# Side-chain changes in a minibinder for a YdhG-like protein

A lone lysine stood among the largely nonpolar and acidic residues of the site on the target, a bacterial YdhG-like domain-containing protein. The 72-residue minibinder faced this site mainly through its fourth helix. Every structure and outcome here was predicted, and none was measured.

Target sequence: MTPFSNPEVQARFNAYPPGPRKRLLALRELVFRVAAATPGVGEIAESLKWGEPSYTTSNKAGSPFRMDWKEKSPDQVAMYFNCQTDLVEIFRTLFPQDFRFEGNRALVLALSSKAPEEELAFCIAAALIYRLKKREGKRAGIYREIGL

Starting binder: SDEEDEAEVRRRFPALDRYARAGFVSPFQMRLLVRAYRLFRADRGRPRIARQILELALFMGYAAARRRRRRQ

Predicted starting complex, target first:
Amino acid sequence: MTPFSNPEVQARFNAYPPGPRKRLLALRELVFRVAAATPGVGEIAESLKWGEPSYTTSNKAGSPFRMDWKEKSPDQVAMYFNCQTDLVEIFRTLFPQDFRFEGNRALVLALSSKAPEEELAFCIAAALIYRLKKREGKRAGIYREIGL
Amino acid sequence: SDEEDEAEVRRRFPALDRYARAGFVSPFQMRLLVRAYRLFRADRGRPRIARQILELALFMGYAAARRRRRRQ
Repeated sequence: MTPFSNPEVQARFNAYPPGPRKRLLALRELVFRVAAATPGVGEIAESLKWGEPSYTTSNKAGSPFRMDWKEKSPDQVAMYFNCQTDLVEIFRTLFPQDFRFEGNRALVLALSSKAPEEELAFCIAAALIYRLKKREGKRAGIYREIGL
Repeated sequence: SDEEDEAEVRRRFPALDRYARAGFVSPFQMRLLVRAYRLFRADRGRPRIARQILELALFMGYAAARRRRRRQ
């Protein structure tokens, strides 16, 4: 398990009921694993935003995202992405059967379903490289073959 | 078919094809690219979103290739 460096985040994870906590800890480990496997992402900065575990890169490579469990919706967990990005629209387009989506902000996973790990890893990677993809990809000229 | 669409994707996007042949594009990623390409060419598709997915795939392949060069 990746150690907690932020005691407030650790306390939040410890406060989840056992079922949701297990799922969210697994998502947390996937975040760190994807970050380590993704070139250029750098270190993950973990904090609380609005009481929710929040993840971004210290080198500004990505777009922030959060995860949480809400008592009002006890049978699910969610990941939240910046609604100013196209991320949720991309994920809805690619994975319409694997997740439920709420607006342009939330990707929802039922606790009764097996977590689709490859799909989640892609979503995490996309968020973690969001800014890096734009600036470095343009500078390197790699998008020219797409056209437009 | 999926095979025909993948072949067309590889012809249309030469750098992507190079990354795939070098092992920087997984079968999972290739399936996502085929889906994106179908949307890219469809009349009722989402060309903006399809473009973003294609950019993601190209960048992931580029980044993996660049990482390998640094290690060598």

All mutations were in the binder. Each variant was compared with the template, the best design up to that point.

## 1. P14→A

P14→A, in helix 2, scored below the template and was dropped. Alanine formed a backbone hydrogen bond to target E145, which proline had only grazed, but binder L16 lost its own. Proline's rigidity may have held this stretch in shape.

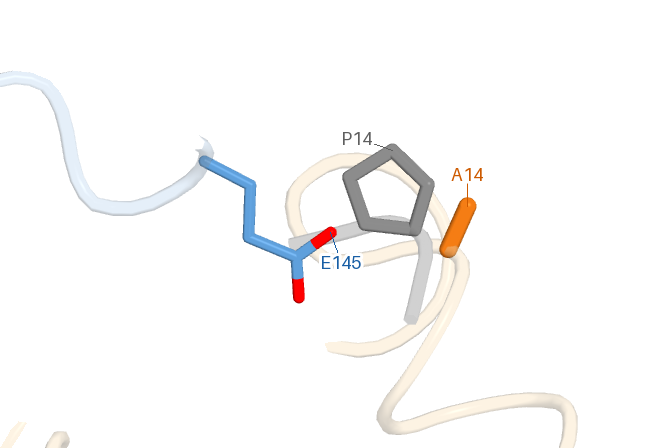
P14→A beside target E145, with the old side chain gray, the new one orange and the target blue. Here and below, any dashes link polar atoms that lie close in one sampled model; some don't hold up in repeat predictions, and the text doesn't count them.

## 2. F28→H

F28→H was predicted to diminish binding and was not kept. This helix 3 position still lay against target E118 and E119 but lost target F95. The smaller, more polar ring was probably a poorer partner for that phenylalanine.

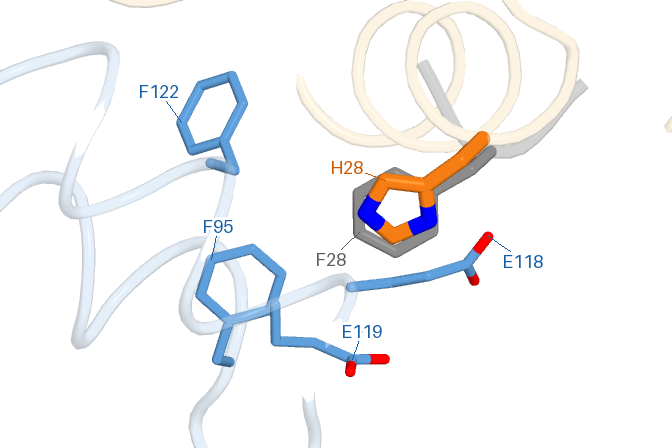
F28→H with target F95, E118, E119 and F122.

## 3. P47→A/R67→E

With P47→A/R67→E, the modelled interaction got stronger, and both helix 4 mutations entered the template. A47 brushed target L148, while E67 rested on target P39 as arginine had. Contact with target T93 passed from binder I49 to I53. These shifts did not clearly explain the gain, and neither mutation could be credited alone.

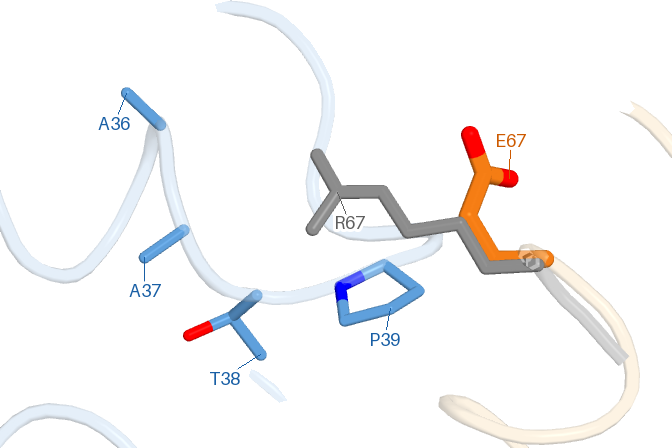
R67→E with target A36, A37, T38 and P39.

## 4. R12→Q

R12→Q, in helix 1, scored level with the template, which stayed unchanged. Arginine had hydrogen-bonded to the backbone of target E145, whereas glutamine hardly reached it. That bond seemed dispensable.

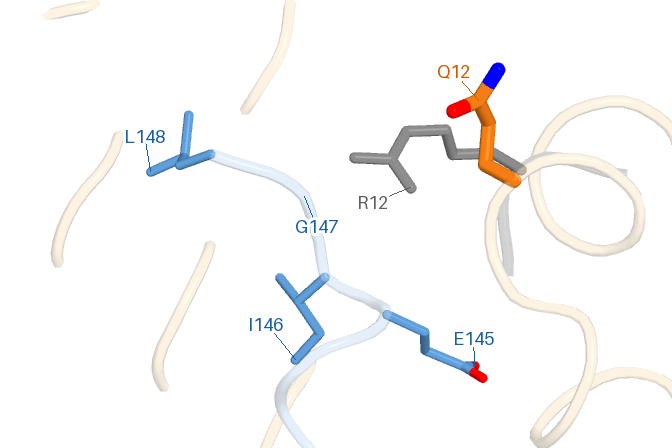
R12→Q near target E145, I146, G147 and L148.

## 5. L32→V

L32→V was predicted to be harmless but was not adopted. The shorter helix 3 side chain held target L94 and F122 and let go of F95. New contacts, including a salt bridge from binder R31 to target E118, may have compensated.

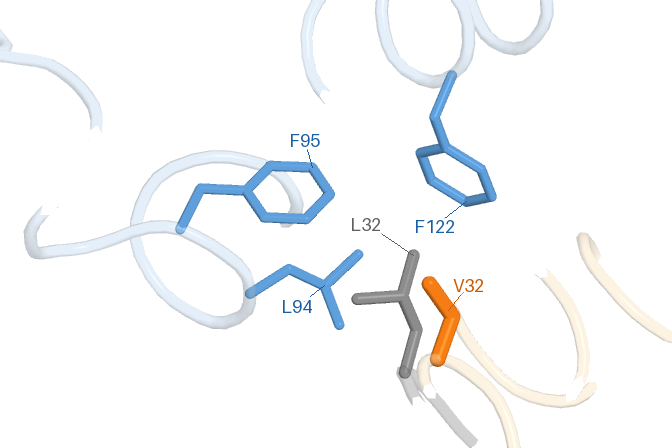
L32→V with target L94, F95 and F122.

## 6. A57→I

A57→I was predicted to stabilize the complex and was carried forward. Alanine had made no lasting target contact from helix 4, but isoleucine reached target F122. The larger hydrophobic group probably filled a gap beside the aromatic ring.

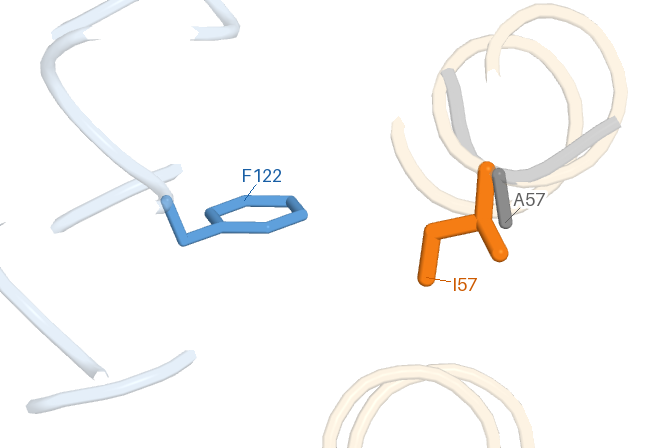
A57→I beside target F122.

## 7. Q52→I

Q52→I left predicted binding about the same, so glutamine stayed in helix 4. Its hydrogen bond to target K133 gave way to packing against target D86 and I90, apparently an even trade.

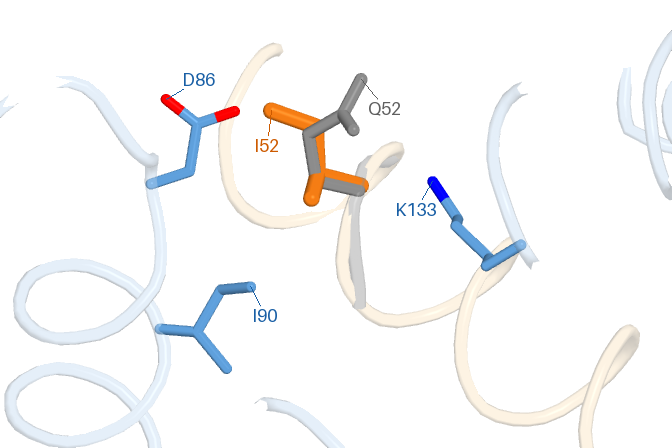
Q52→I with target D86, I90 and K133.

## 8. L39→V

The L39→V variant scored above the template and replaced it. Leucine had only skimmed target T93 from helix 3, while valine settled against it. Valine branches closer to the backbone, which may have placed its bulk better despite its smaller size.

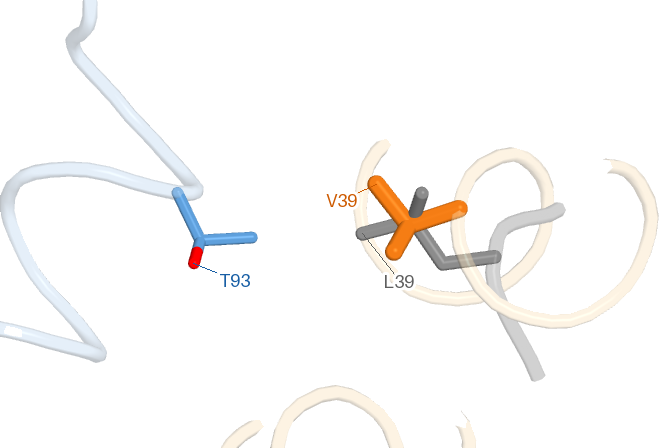
L39→V beside target T93.

## 9. L58→D

L58→D was predicted to destabilize the complex severely and was discarded. From helix 4, leucine had covered target I142, Y143 and I146; aspartate retained only I142. A short, charged side chain probably paid heavily for shedding water against this hydrophobic patch, and new salt bridges elsewhere did not rescue the variant.

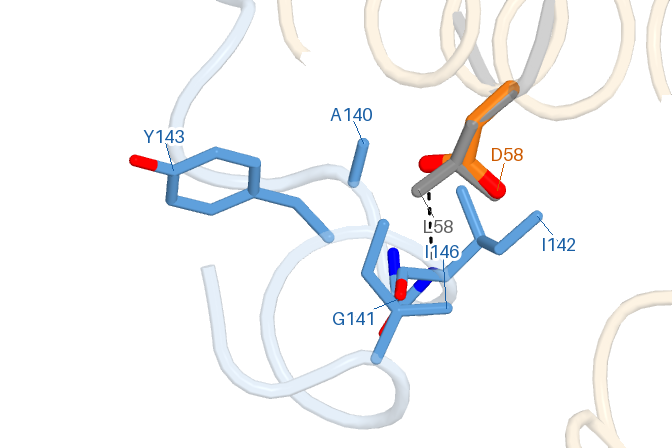
L58→D with target A140, G141, I142, Y143 and I146.

## 10. F13→R

F13→R scored far below the template and was not retained. The loop phenylalanine had lain against target E145 and I146, but arginine found no stable partner. Binder A15 and L16 also lost their backbone hydrogen bonds to target E145, suggesting that the ring had anchored the neighboring segment.

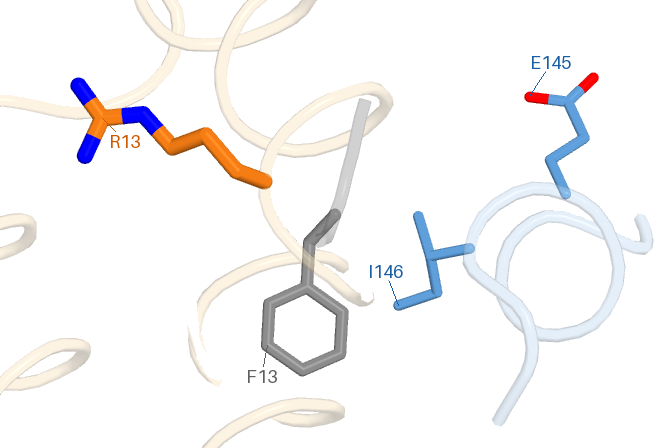
F13→R with target E145 and I146.

## 11. G61→A/Y62→G

Together, G61→A/Y62→G were predicted to be neutral, and the template stood. In helix 4, position 61 remained off the target, while removing the tyrosine ended its packing on target A140 and I142. Either that packing mattered little or other changes, such as alanine's greater preference for helices, offset its loss.

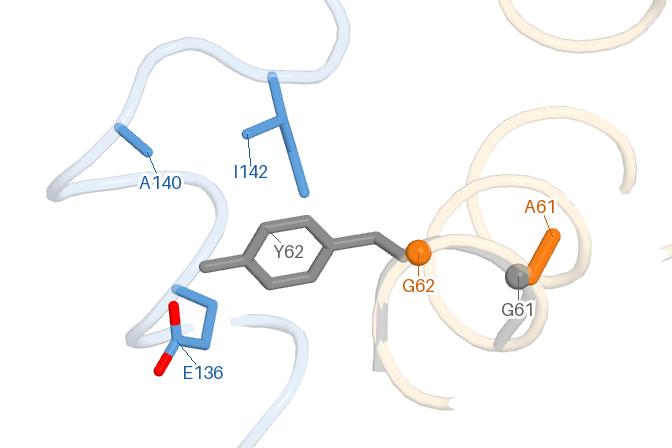
G61→A/Y62→G near target E136, A140 and I142.

## 12. E55→V

The modelled interaction was about as strong with E55→V, which was not kept. Valine gave up a salt bridge from helix 4 to target K133 but packed against that lysine and still met target Y143 and I146. Nonpolar contact may have sufficed, although a new salt bridge between binder R18 and target E145 could also have contributed.

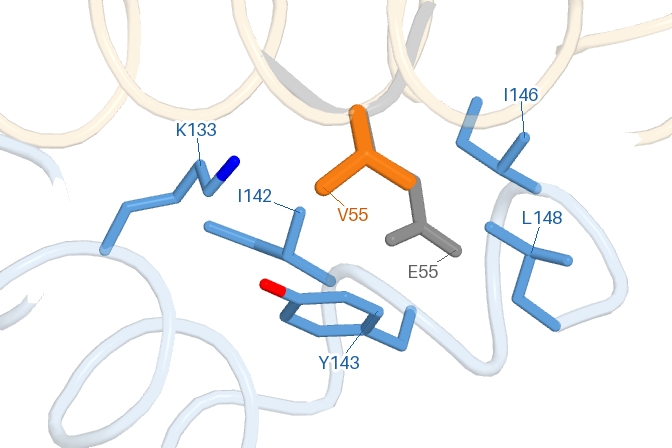
E55→V with target K133, I142, Y143, I146 and L148.

## 13. F59→P

F59→P made the modelled interaction much weaker and was rejected. Phenylalanine had nestled among target I129, L132, K133, E136, G137, I142 and Y143, of which proline touched only K133. Besides vacating this pocket, proline probably disturbed helix 4, since it lacks the amide hydrogen needed for helical hydrogen bonding.

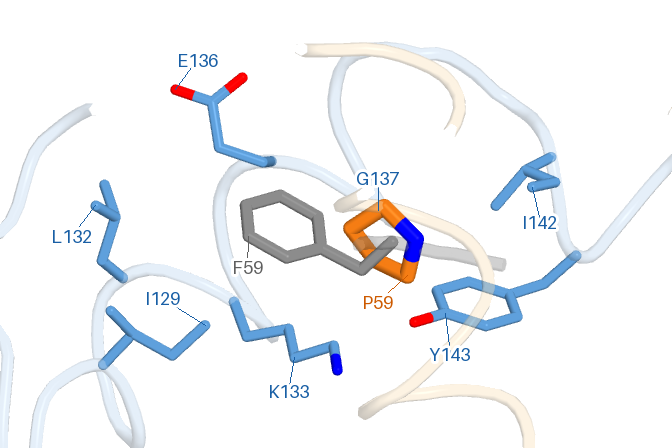
F59→P among target I129, L132, K133, E136, G137, I142 and Y143.

## 14. M60→F

M60→F scored on a par with the template, so methionine remained. Both side chains reached from helix 4 to target F122, A125 and I129. This patch seemed to accept either a flexible hydrophobic chain or a ring.

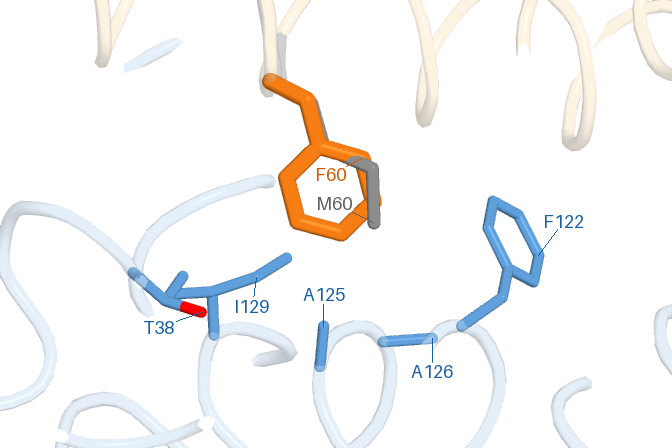
M60→F with target T38, F122, A125, A126 and I129.

## 15. F24→Y/L33→A

Predicted binding hardly moved with F24→Y/L33→A, and neither mutation was taken up. Loop position 24 and helix 3 position 33 had no persistent target contact before or after, which probably explained the tolerance.

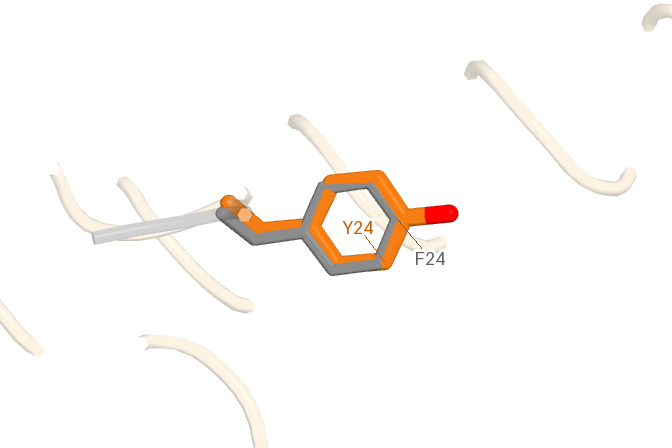
F24→Y, with no target residue near enough to draw.

## 16. L56→Y

L56→Y was predicted to be neither helpful nor harmful, and leucine stayed. Tyrosine preserved this helix 4 position's contacts with target I90, A126 and I129 and exchanged target F122 for K133. There appeared to be room for a ring, but no benefit.

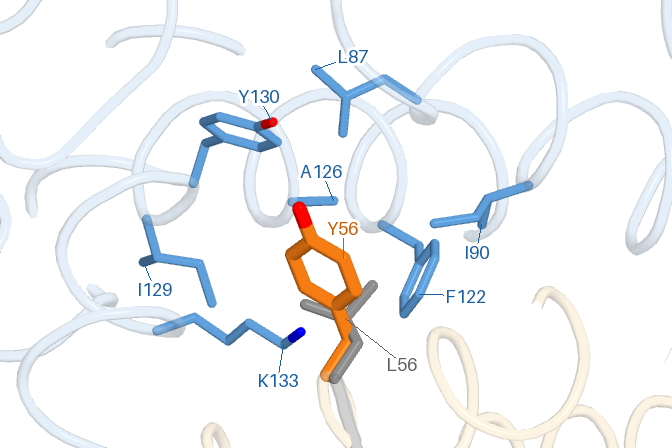
L56→Y among target L87, I90, F122, A126, I129, Y130 and K133.

## 17. R46→N

R46→N scored much like the template and did not displace it. The loop arginine had hydrogen-bonded to target T93, while the shorter asparagine made no consistent contact. The bond was probably worth little, perhaps because water could replace it.

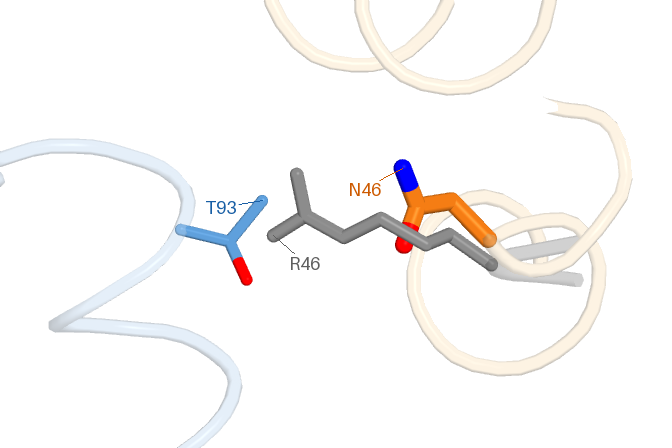
R46→N near target T93.

## 18. R35→H

R35→H had no clear effect on the predicted stability of the complex and was left out. Histidine still leaned on target L94 from helix 3, and the hydrogen bond moved from the backbone of target L94 to that of T93. The two arrangements seemed equivalent.

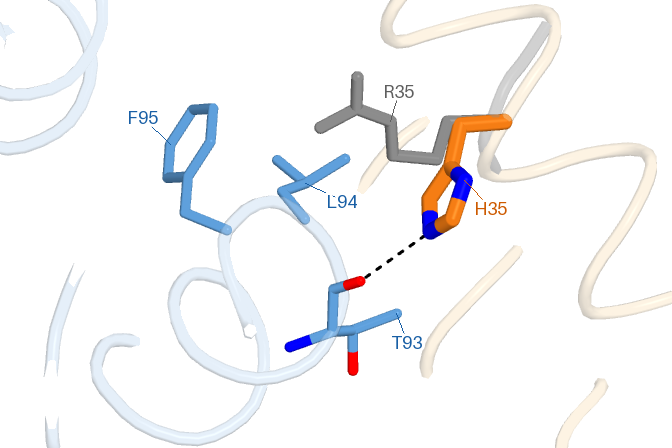
R35→H with target T93, L94 and F95.

## 19. I53→N

I53→N was predicted to be harmful, so isoleucine remained in helix 4. Asparagine kept target I90 and L94 but lost T93, and binder L56 parted from target I90. A polar amide was probably ill suited to these hydrophobic neighbors.

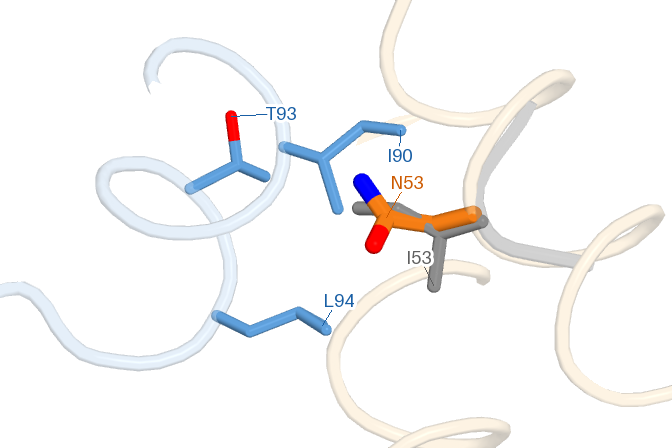
I53→N with target I90, T93 and L94.

## The final design and what the target favored

The best design carried L39→V/P47→A/A57→I/R67→E. It scored far above the starting binder, and its interface was predicted with confidence.

Final binder: SDEEDEAEVRRRFPALDRYARAGFVSPFQMRLLVRAYRVFRADRGRARIARQILELILFMGYAAARERRRRQ

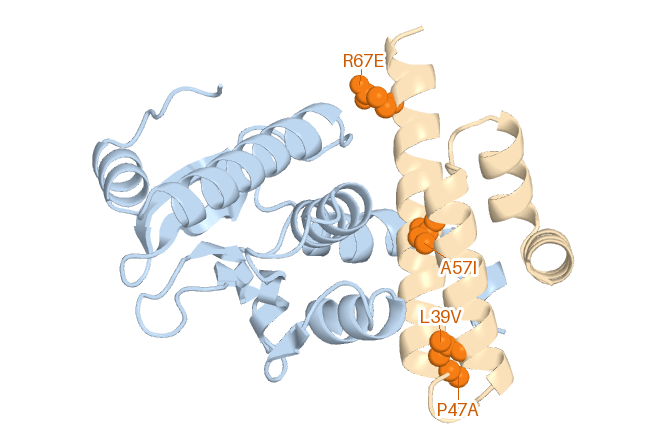
The final complex, with the target pale blue, the binder pale orange and side chains that differ from the start as orange spheres.

The predictions favored a binder built around hydrophobic contacts. The clearest anchors were an aromatic ring at binder position 59, between target I129 and Y143, and nonpolar side chains at binder positions 58 and 13, both against target I146. They also favored phenylalanine at 28 against target F95, isoleucine at 53 against target I90 and L94, isoleucine at 57 against target F122, and valine at 39 against target T93. Binder A47 and E67 were favored as a pair.

Binder positions 32, 56 and 60 tolerated the other largely nonpolar side chains tried, and the polar contacts at 12, 35, 46, 52 and 55 could each be altered with little predicted effect. The predictions argued against putting charged or polar residues at the hydrophobic anchors, placing proline at binder position 59, or exchanging binder P14 for alanine.